The target is a DUF4160 domain-containing protein from Chloroflexota, possibly a single domain of it: MSPTVLRDKGYRFVIYTHDHEPAHVHVMKAENEAVVDIRPDVSLRNNYGFKSREIKDILQITEDNVEYLRDEWDRIHADE

The starting design is an 80-residue minibinder: MSLREQVEEILRRMARELLRRLREEAESEDAKDEIMEEVHREMFRAAMRYYRQNGGISEEEADELISLIQQLVDAAMAAA

The predicted pose of the binder on its target:
């Protein structure tokens, strides 16, 4: 099962089984990574390499898909 | 040794170092999480850099890479 839960505009959204609360996603493109919290609100936790415009895109995509990403987080961590 | 096999060897070495750090350096669950997140990000970045330097990576190879990183990190966390 691939940890990639969403792809959009070349960004990969990844939720790992070993990730712990608070709920978040890893957003990856090329060598760059951002960590975005998705509960209770969408907010940037860390930025490793993305430019400001890319972060704006990432946060918009995250917000637009936030209910799906929260459901995926809960599904992946249901037995914890 | 193929490019994929070379990347896998790099990642397995990094996972062994993760396990060593979890056992020898982590004094709390928070410290374990910090070490895990740092090493996980380093694994992803190192692998992507290696692929970029050696002809690039397909979408399928990126999915396989992310899955392998999850497997290795999960195993290290469980063994610690």
């Amino acid at each position: 099962m691939s940890p990639t839960v969403l792809r959009d505009k070349g960004y990969r959204f990844v939720i790992y089984t070993h990730d712990h609360e608070p709920a978040h996603v890893h957003v990856m493109k090329a060598e760059n990574e951002a960590v975005v919290d998705i509960r209770p609100d969408v907010s940037l936790r860390n930025n490793y390499g993305f430019k400001s415009r890319e972060i704006k895109d990432i946060l918009q995509i995250t917000e637009d898909n936030v209910e799906y990403l929260r459901d995926e987080w809960d599904r992946i961590h249901a037995d914890e | 040794m193929s490019l994929r096999e070379q990347v896998e060897e790099i990642l397995r070495r990094m996972a062994r170092e993760l396990l060593r750090r979890l056992r020898e350096e982590a004094e709390s669950e928070d410290a374990k999480d910090e070490i895990m997140e740092e090493v996980h990000r380093e694994m992803f970045r190192a692998a992507m850099r290696y692929y970029r330097q050696n002809g690039g990576i397909s979408e399928e190879e990126a999915d396989e890479l992310i899955s392998l990183i999850q497997q290795l990190v999960d195993a290290a966390m469980a063994a610690a």

The site spans target strands and loops. Binder helix 2 meets the target's Tyr16, Met28, Ala30, Tyr48 and acidic Glu31, while helix 3 meets its basic Arg7 and Arg12, nonpolar Pro3 and Val14, and the loop from Tyr16 to His18. All structures and binding effects here are computed, not measured, and may be mistaken. Each mutant is built on and compared with the reference, the best design so far.

Problem: What does F44V/I66T do to the starting design?

Solution: Predicted affinity falls sharply. Phe44 rests on target Met28, which valine hardly reaches. Thr66 touches target Pro3 and Met28 but loses isoleucine's contacts with Val14 and Tyr16. Reduced nonpolar packing is the likely cost.

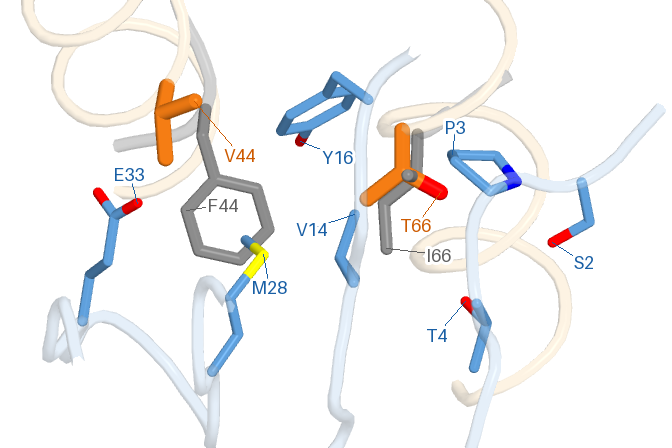
F44V/I66T near target Pro3, Val14, Tyr16 and Met28, with old side chains gray, new ones orange and target residues blue. These views use one predicted model apiece and draw its polar contacts as dashes; only those that persist from model to model count as bonds in the text.

Problem: How does M48N/S67H fare?

Solution: It is a poorer predicted binder, although His67 gains a hydrogen bond to the backbone of target Met1. Asn48 still touches target Ala30 and Glu31, but its polar amide may suit them less than methionine does.

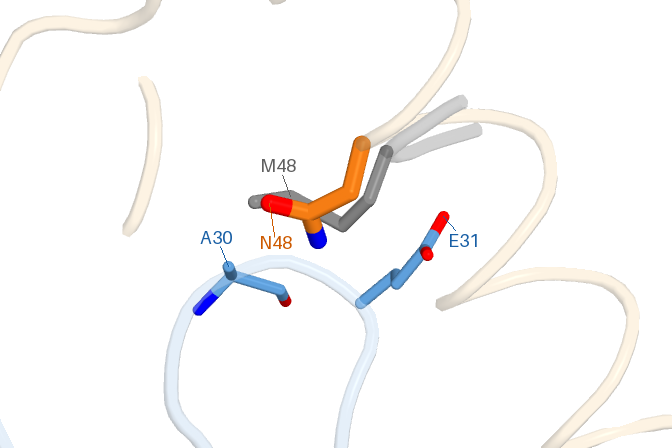
M48N beside target Ala30 and Glu31.

Problem: What follows from H40Y/F44M?

Solution: The predicted effect is strongly negative. Tyr40 lies against target Tyr16 without histidine's hydrogen bond, and binder Arg41 loses its bond to target Tyr48. Met44 still meets target Met28, perhaps less snugly than a ring.

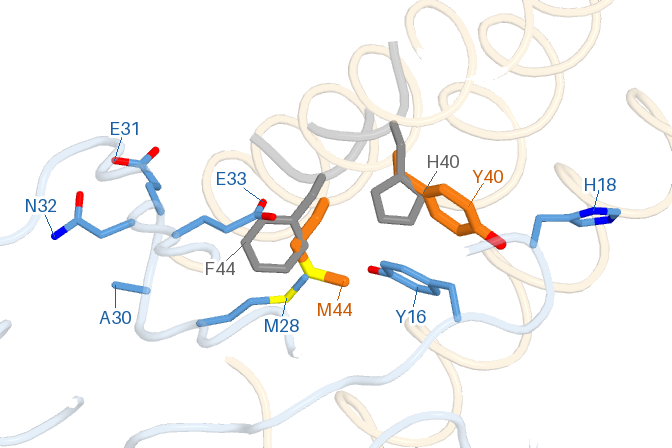
H40Y/F44M near target Tyr16, His18 and Met28.

Problem: What about F44Y/A62V/Q70E?

Solution: Predicted affinity rises, and this mutant becomes the reference. Tyr44 keeps a ring on target Met28 and adds a hydrogen bond to the Ala30 backbone. Val62 reaches target Arg12, which alanine only grazed. Glu70 bonds to the side chain of target Thr17 as well as its backbone. Together these gains seem to outweigh losses elsewhere, including binder Glu59's salt bridge to target Arg7.

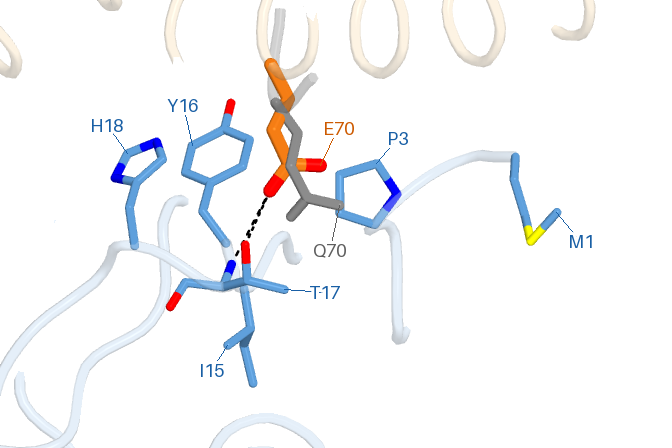
Q70E beside target Pro3, Tyr16 and Thr17.

Problem: How does R41K/R49Q/R52I compare?

Solution: It is a far poorer predicted binder, with no reliable placement on the target. Arg49 and Arg52 formed salt bridges with target Glu31, so removing their charges plausibly releases an anchor.

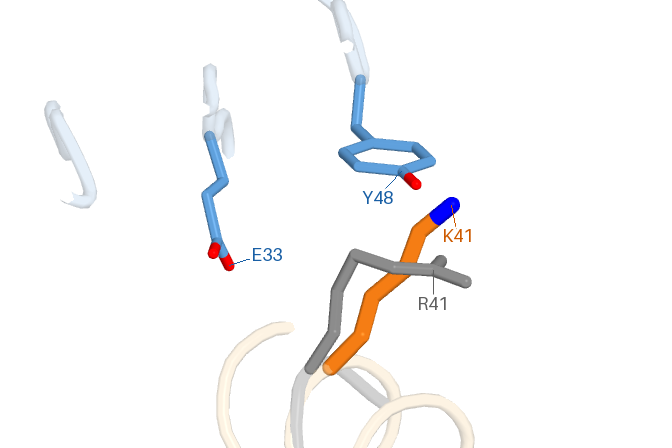
R41K near target Glu33 and Tyr48, with the mutant laid onto the reference's pose.

Problem: What happens with D63P/E70G?

Solution: The pair is predicted to weaken binding greatly. Pro63 gives up the salt bridges to target Arg7 and Arg12, and Gly70 the hydrogen bonds to target Thr17. Proline and glycine may also destabilize helix 3.

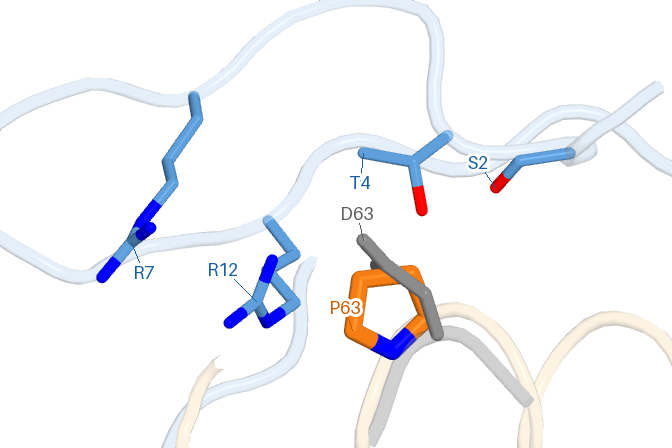
D63P beside target Thr4, Arg7 and Arg12.

Problem: What does H40T/E59D do?

Solution: Predicted affinity rises sharply, making this the reference. Thr40 stays against target Tyr16 but drops histidine's contacts with His18, while Asp59 holds target Arg12 as glutamate did. Binder Asp33, Ile66 and Glu70 gain contacts with target His20, Tyr16 and Pro3, respectively. The shorter side chains may let the helices settle closer.

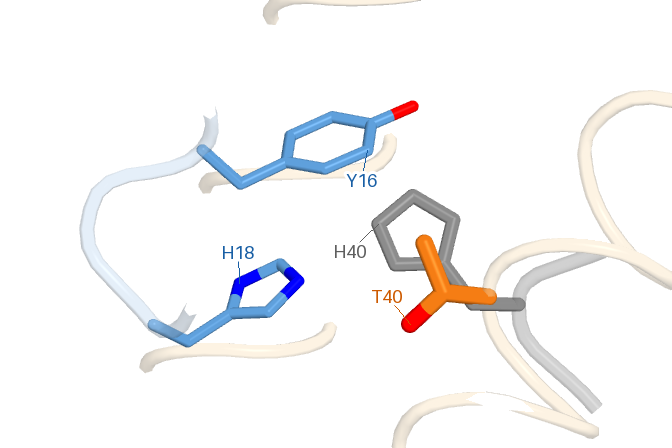
H40T beside target Tyr16 and His18.

Problem: Where does T40H/R45N lead?

Solution: It is predicted to be very harmful, even though His40 hydrogen-bonds to target Tyr16 and His18. Helix 2 loses packing against target Glu31 and Glu33. Binder position 45 hardly meets the target either way, so suspicion falls on histidine, without proof.

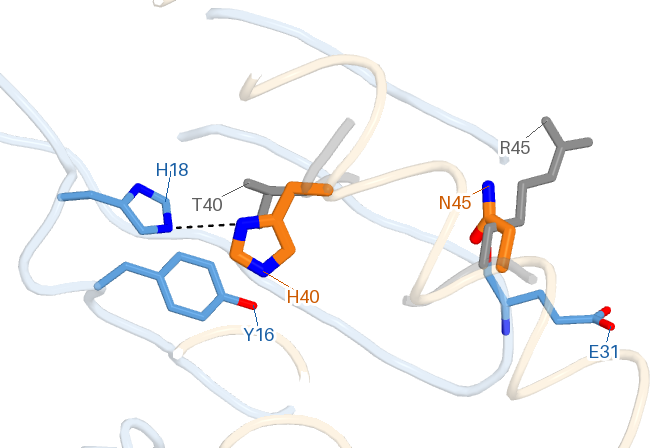
T40H/R45N near target Tyr16, His18 and Glu31.

Problem: How does Y44W/E70D fare?

Solution: Predicted affinity drops steeply, and no dependable complex emerges. Tryptophan lacks the hydroxyl that reached target Ala30, and aspartate may be too short to reach target Thr17.

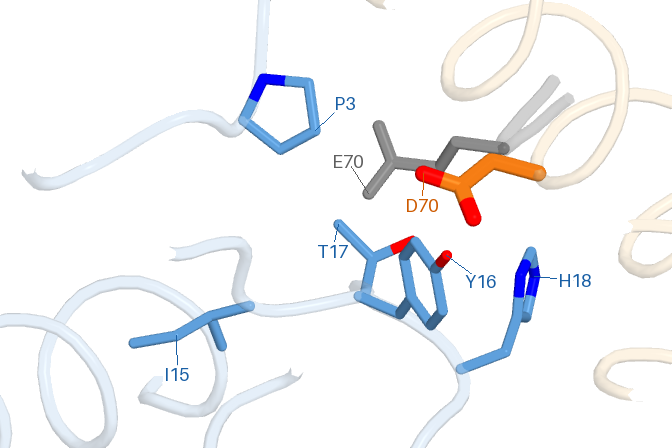
E70D near target Pro3, Tyr16 and Thr17.

Problem: What comes of R41K/E70Q?

Solution: It is predicted to be harmless, and the reference stays. Lys41 keeps contact with target Tyr48 while leaving Glu33. Gln70 reproduces glutamate's bonds to target Thr17, suggesting that reach and hydrogen bonding matter more here than charge.

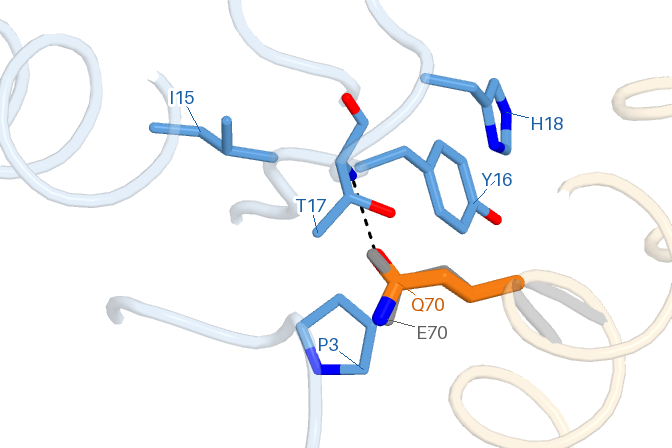
E70Q beside target Pro3, Tyr16 and Thr17.

Problem: What is the effect of M36Y/R49E/V62E?

Solution: The predicted effect is negative. Tyr36 adds hydrogen bonds to target Asp19, and Glu62 a salt bridge to target Arg12. However, Glu49 replaces a salt bridge to target Glu31 with a like charge, which may outweigh those gains.

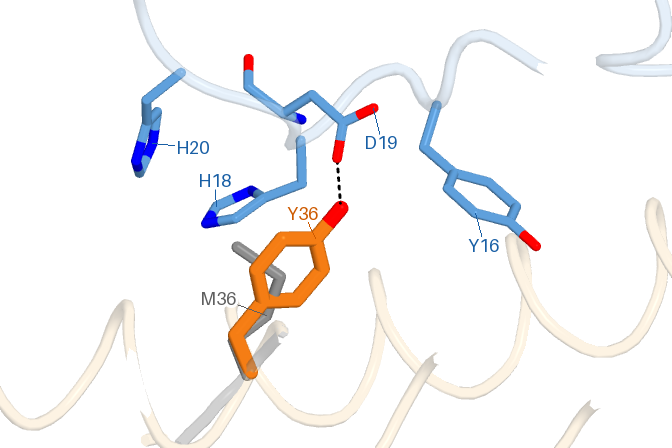
M36Y beside target His18 and Asp19.

Problem: And R41E/Y44F/R52E?

Solution: This mutant is a much poorer predicted binder. Glu41 sits near the similarly charged target Glu33, Glu52 loses the salt bridge to target Glu31, and Phe44 cannot hydrogen-bond to target Ala30. Any of these could contribute.

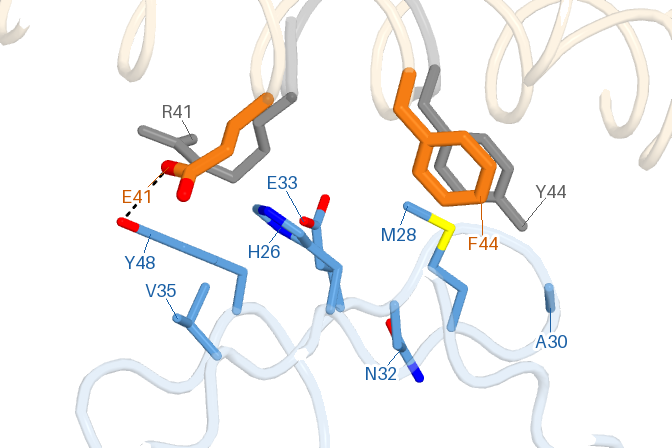
R41E/Y44F near target Met28, Ala30, Glu33 and Tyr48.

Problem: How does E37K/R45Q/V62S compare?

Solution: Predicted affinity falls a long way, and the binder's placement becomes uncertain. Serine may forfeit valine's packing on target Arg12, but binder Glu37 and Arg45 scarcely touched the target, so contacts explain little of this loss.

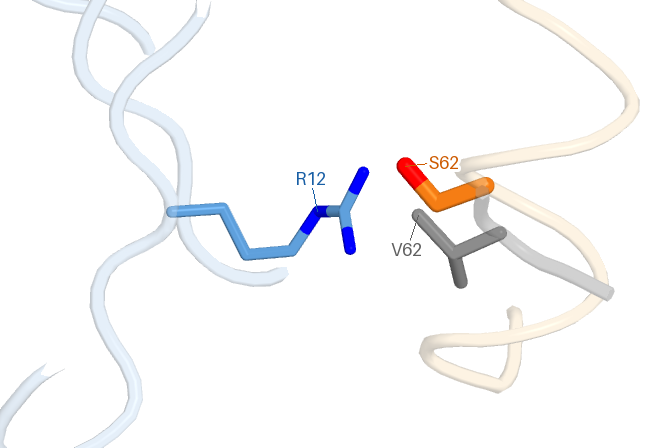
V62S beside target Arg12.

Problem: What does T40F/R52Y do?

Solution: It is predicted to weaken binding severely. Tyr52 trades the salt bridge with target Glu31 for contact with Ala30. Phe40 reaches target His18 as well as Tyr16, yet packing is lost elsewhere, perhaps because the rigid ring shifts the binder.

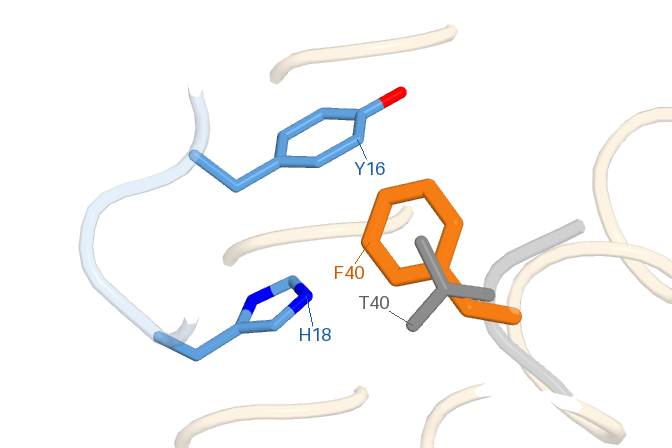
T40F beside target Tyr16 and His18.

Problem: What happens with M36E/D59S?

Solution: The predicted effect is strongly negative, with no trustworthy bound arrangement. Serine cannot keep Asp59's salt bridge to target Arg12, and glutamate puts a charge where Met36 lay against target His18. Either might be responsible.

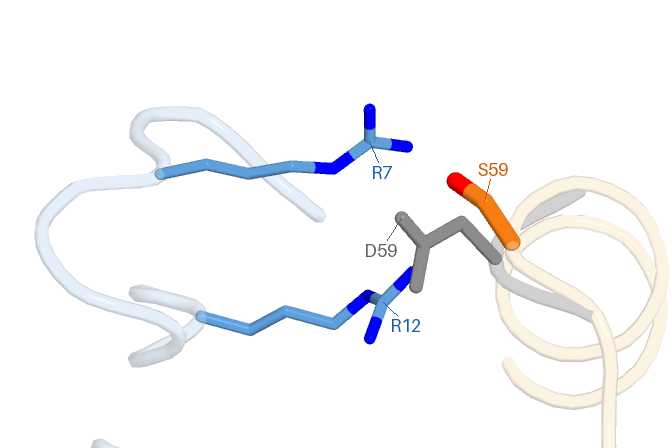
D59S near target Arg7 and Arg12, with the mutant laid onto the reference's pose.

Problem: How does T40L/R41H/D59E fare?

Solution: It is a far poorer predicted binder. Leu40 adds contact with target His18, His41 hydrogen-bonds to target Glu33, and Glu59 retains target Arg12. Binder Glu37 nears target Asp19, a possible repulsion, but the contacts offer no clear explanation.

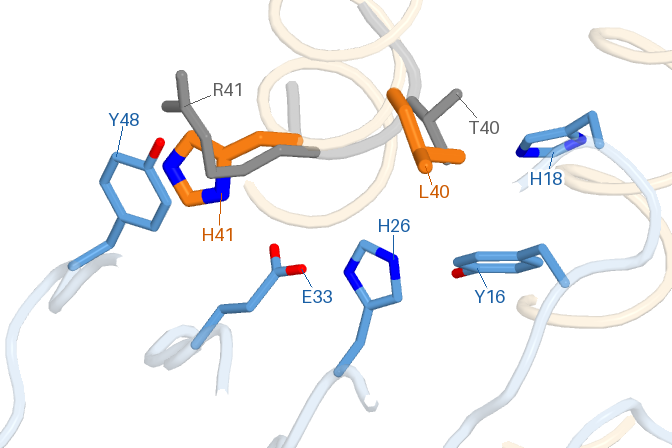
T40L/R41H near target Tyr16, His18, Glu33 and Tyr48.

Problem: What about T40R/D59E/E70Q?

Solution: Predicted affinity is about unchanged, and the reference stays. Glu59 and Gln70 still hold target Arg12 and Thr17, respectively. Arg40 lies on target Tyr16 and forms a salt bridge with Asp19, which may offset its bulk and binder Asp74's lost bond to target His18.

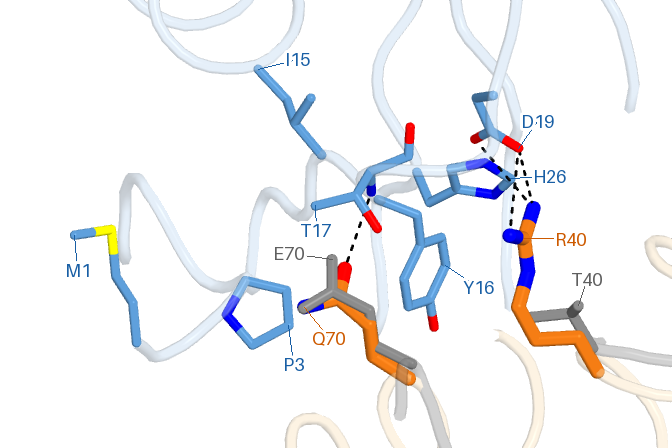
T40R/E70Q near target Tyr16, Thr17 and Asp19.

Problem: What follows from R41L/R52M/D63N?

Solution: Predicted affinity falls. Leu41 preserves arginine's packing, but Met52 loses the salt bridge to target Glu31. Asn63 keeps a hydrogen bond to target Thr4 without the bridges to Arg7 and Arg12. Lost charge pairing is the probable cause.

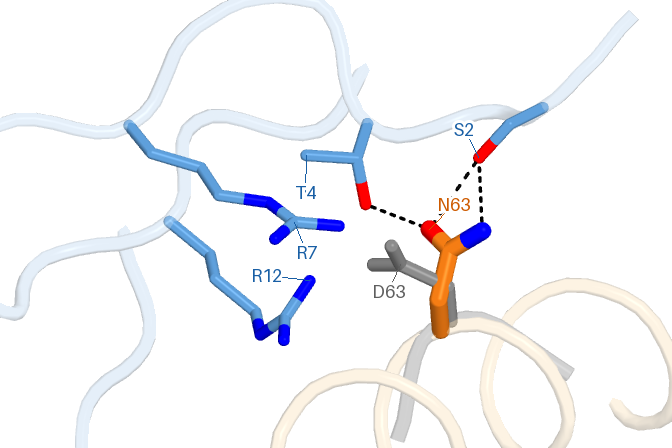
D63N beside target Thr4, Arg7 and Arg12.

Problem: What does R52I/D59Q do?

Solution: These substitutions are predicted to be very harmful, leaving no convincing docked structure. They remove the charges that paired with target Glu31 and Arg12, probably loosening both helices from the site.

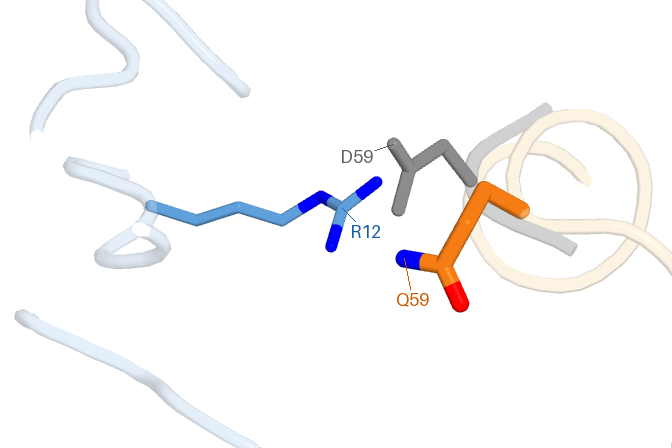
D59Q near target Arg12, with the mutant laid onto the reference's pose.

The best design overall carries H40T/F44Y/E59D/A62V/Q70E and is a far better predicted binder than the start, with a confidently modelled interface: MSLREQVEEILRRMARELLRRLREEAESEDAKDEIMEEVTREMYRAAMRYYRQNGGISDEEVDELISLIEQLVDAAMAAA

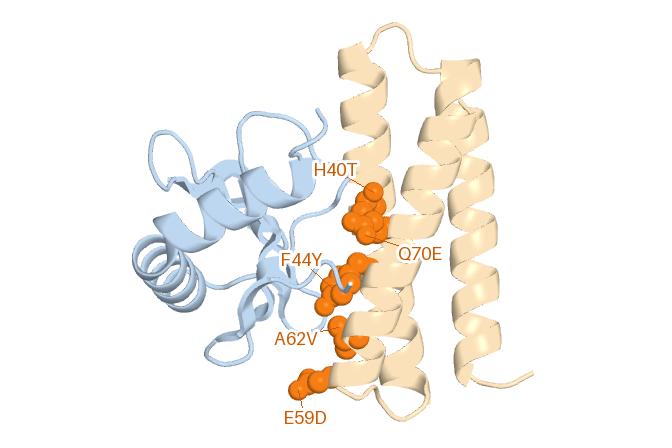
The final complex, with the target pale blue, the binder pale orange and side chains that differ from the start as orange spheres.

Against this target, the predictions favor matched charges around a packed center, though every substitution was judged alongside others. Binder Arg49 and Arg52 pair with target Glu31, while acids at binder positions 59 and 63 face the target's Arg7 and Arg12 patch. Position 44 is best served by tyrosine, covering target Met28 and bonding to Ala30, and position 70 by glutamate or glutamine, reaching target Thr17. Compact threonine suits position 40 beside target Tyr16, although arginine appears tolerated. Binder Met36, Met48, Val62 and Ile66 supply nonpolar packing.

The predictions disfavor neutralizing or reversing the paired charges, making the nonpolar positions polar, placing rings or leucine at position 40, and putting proline or glycine into helix 3.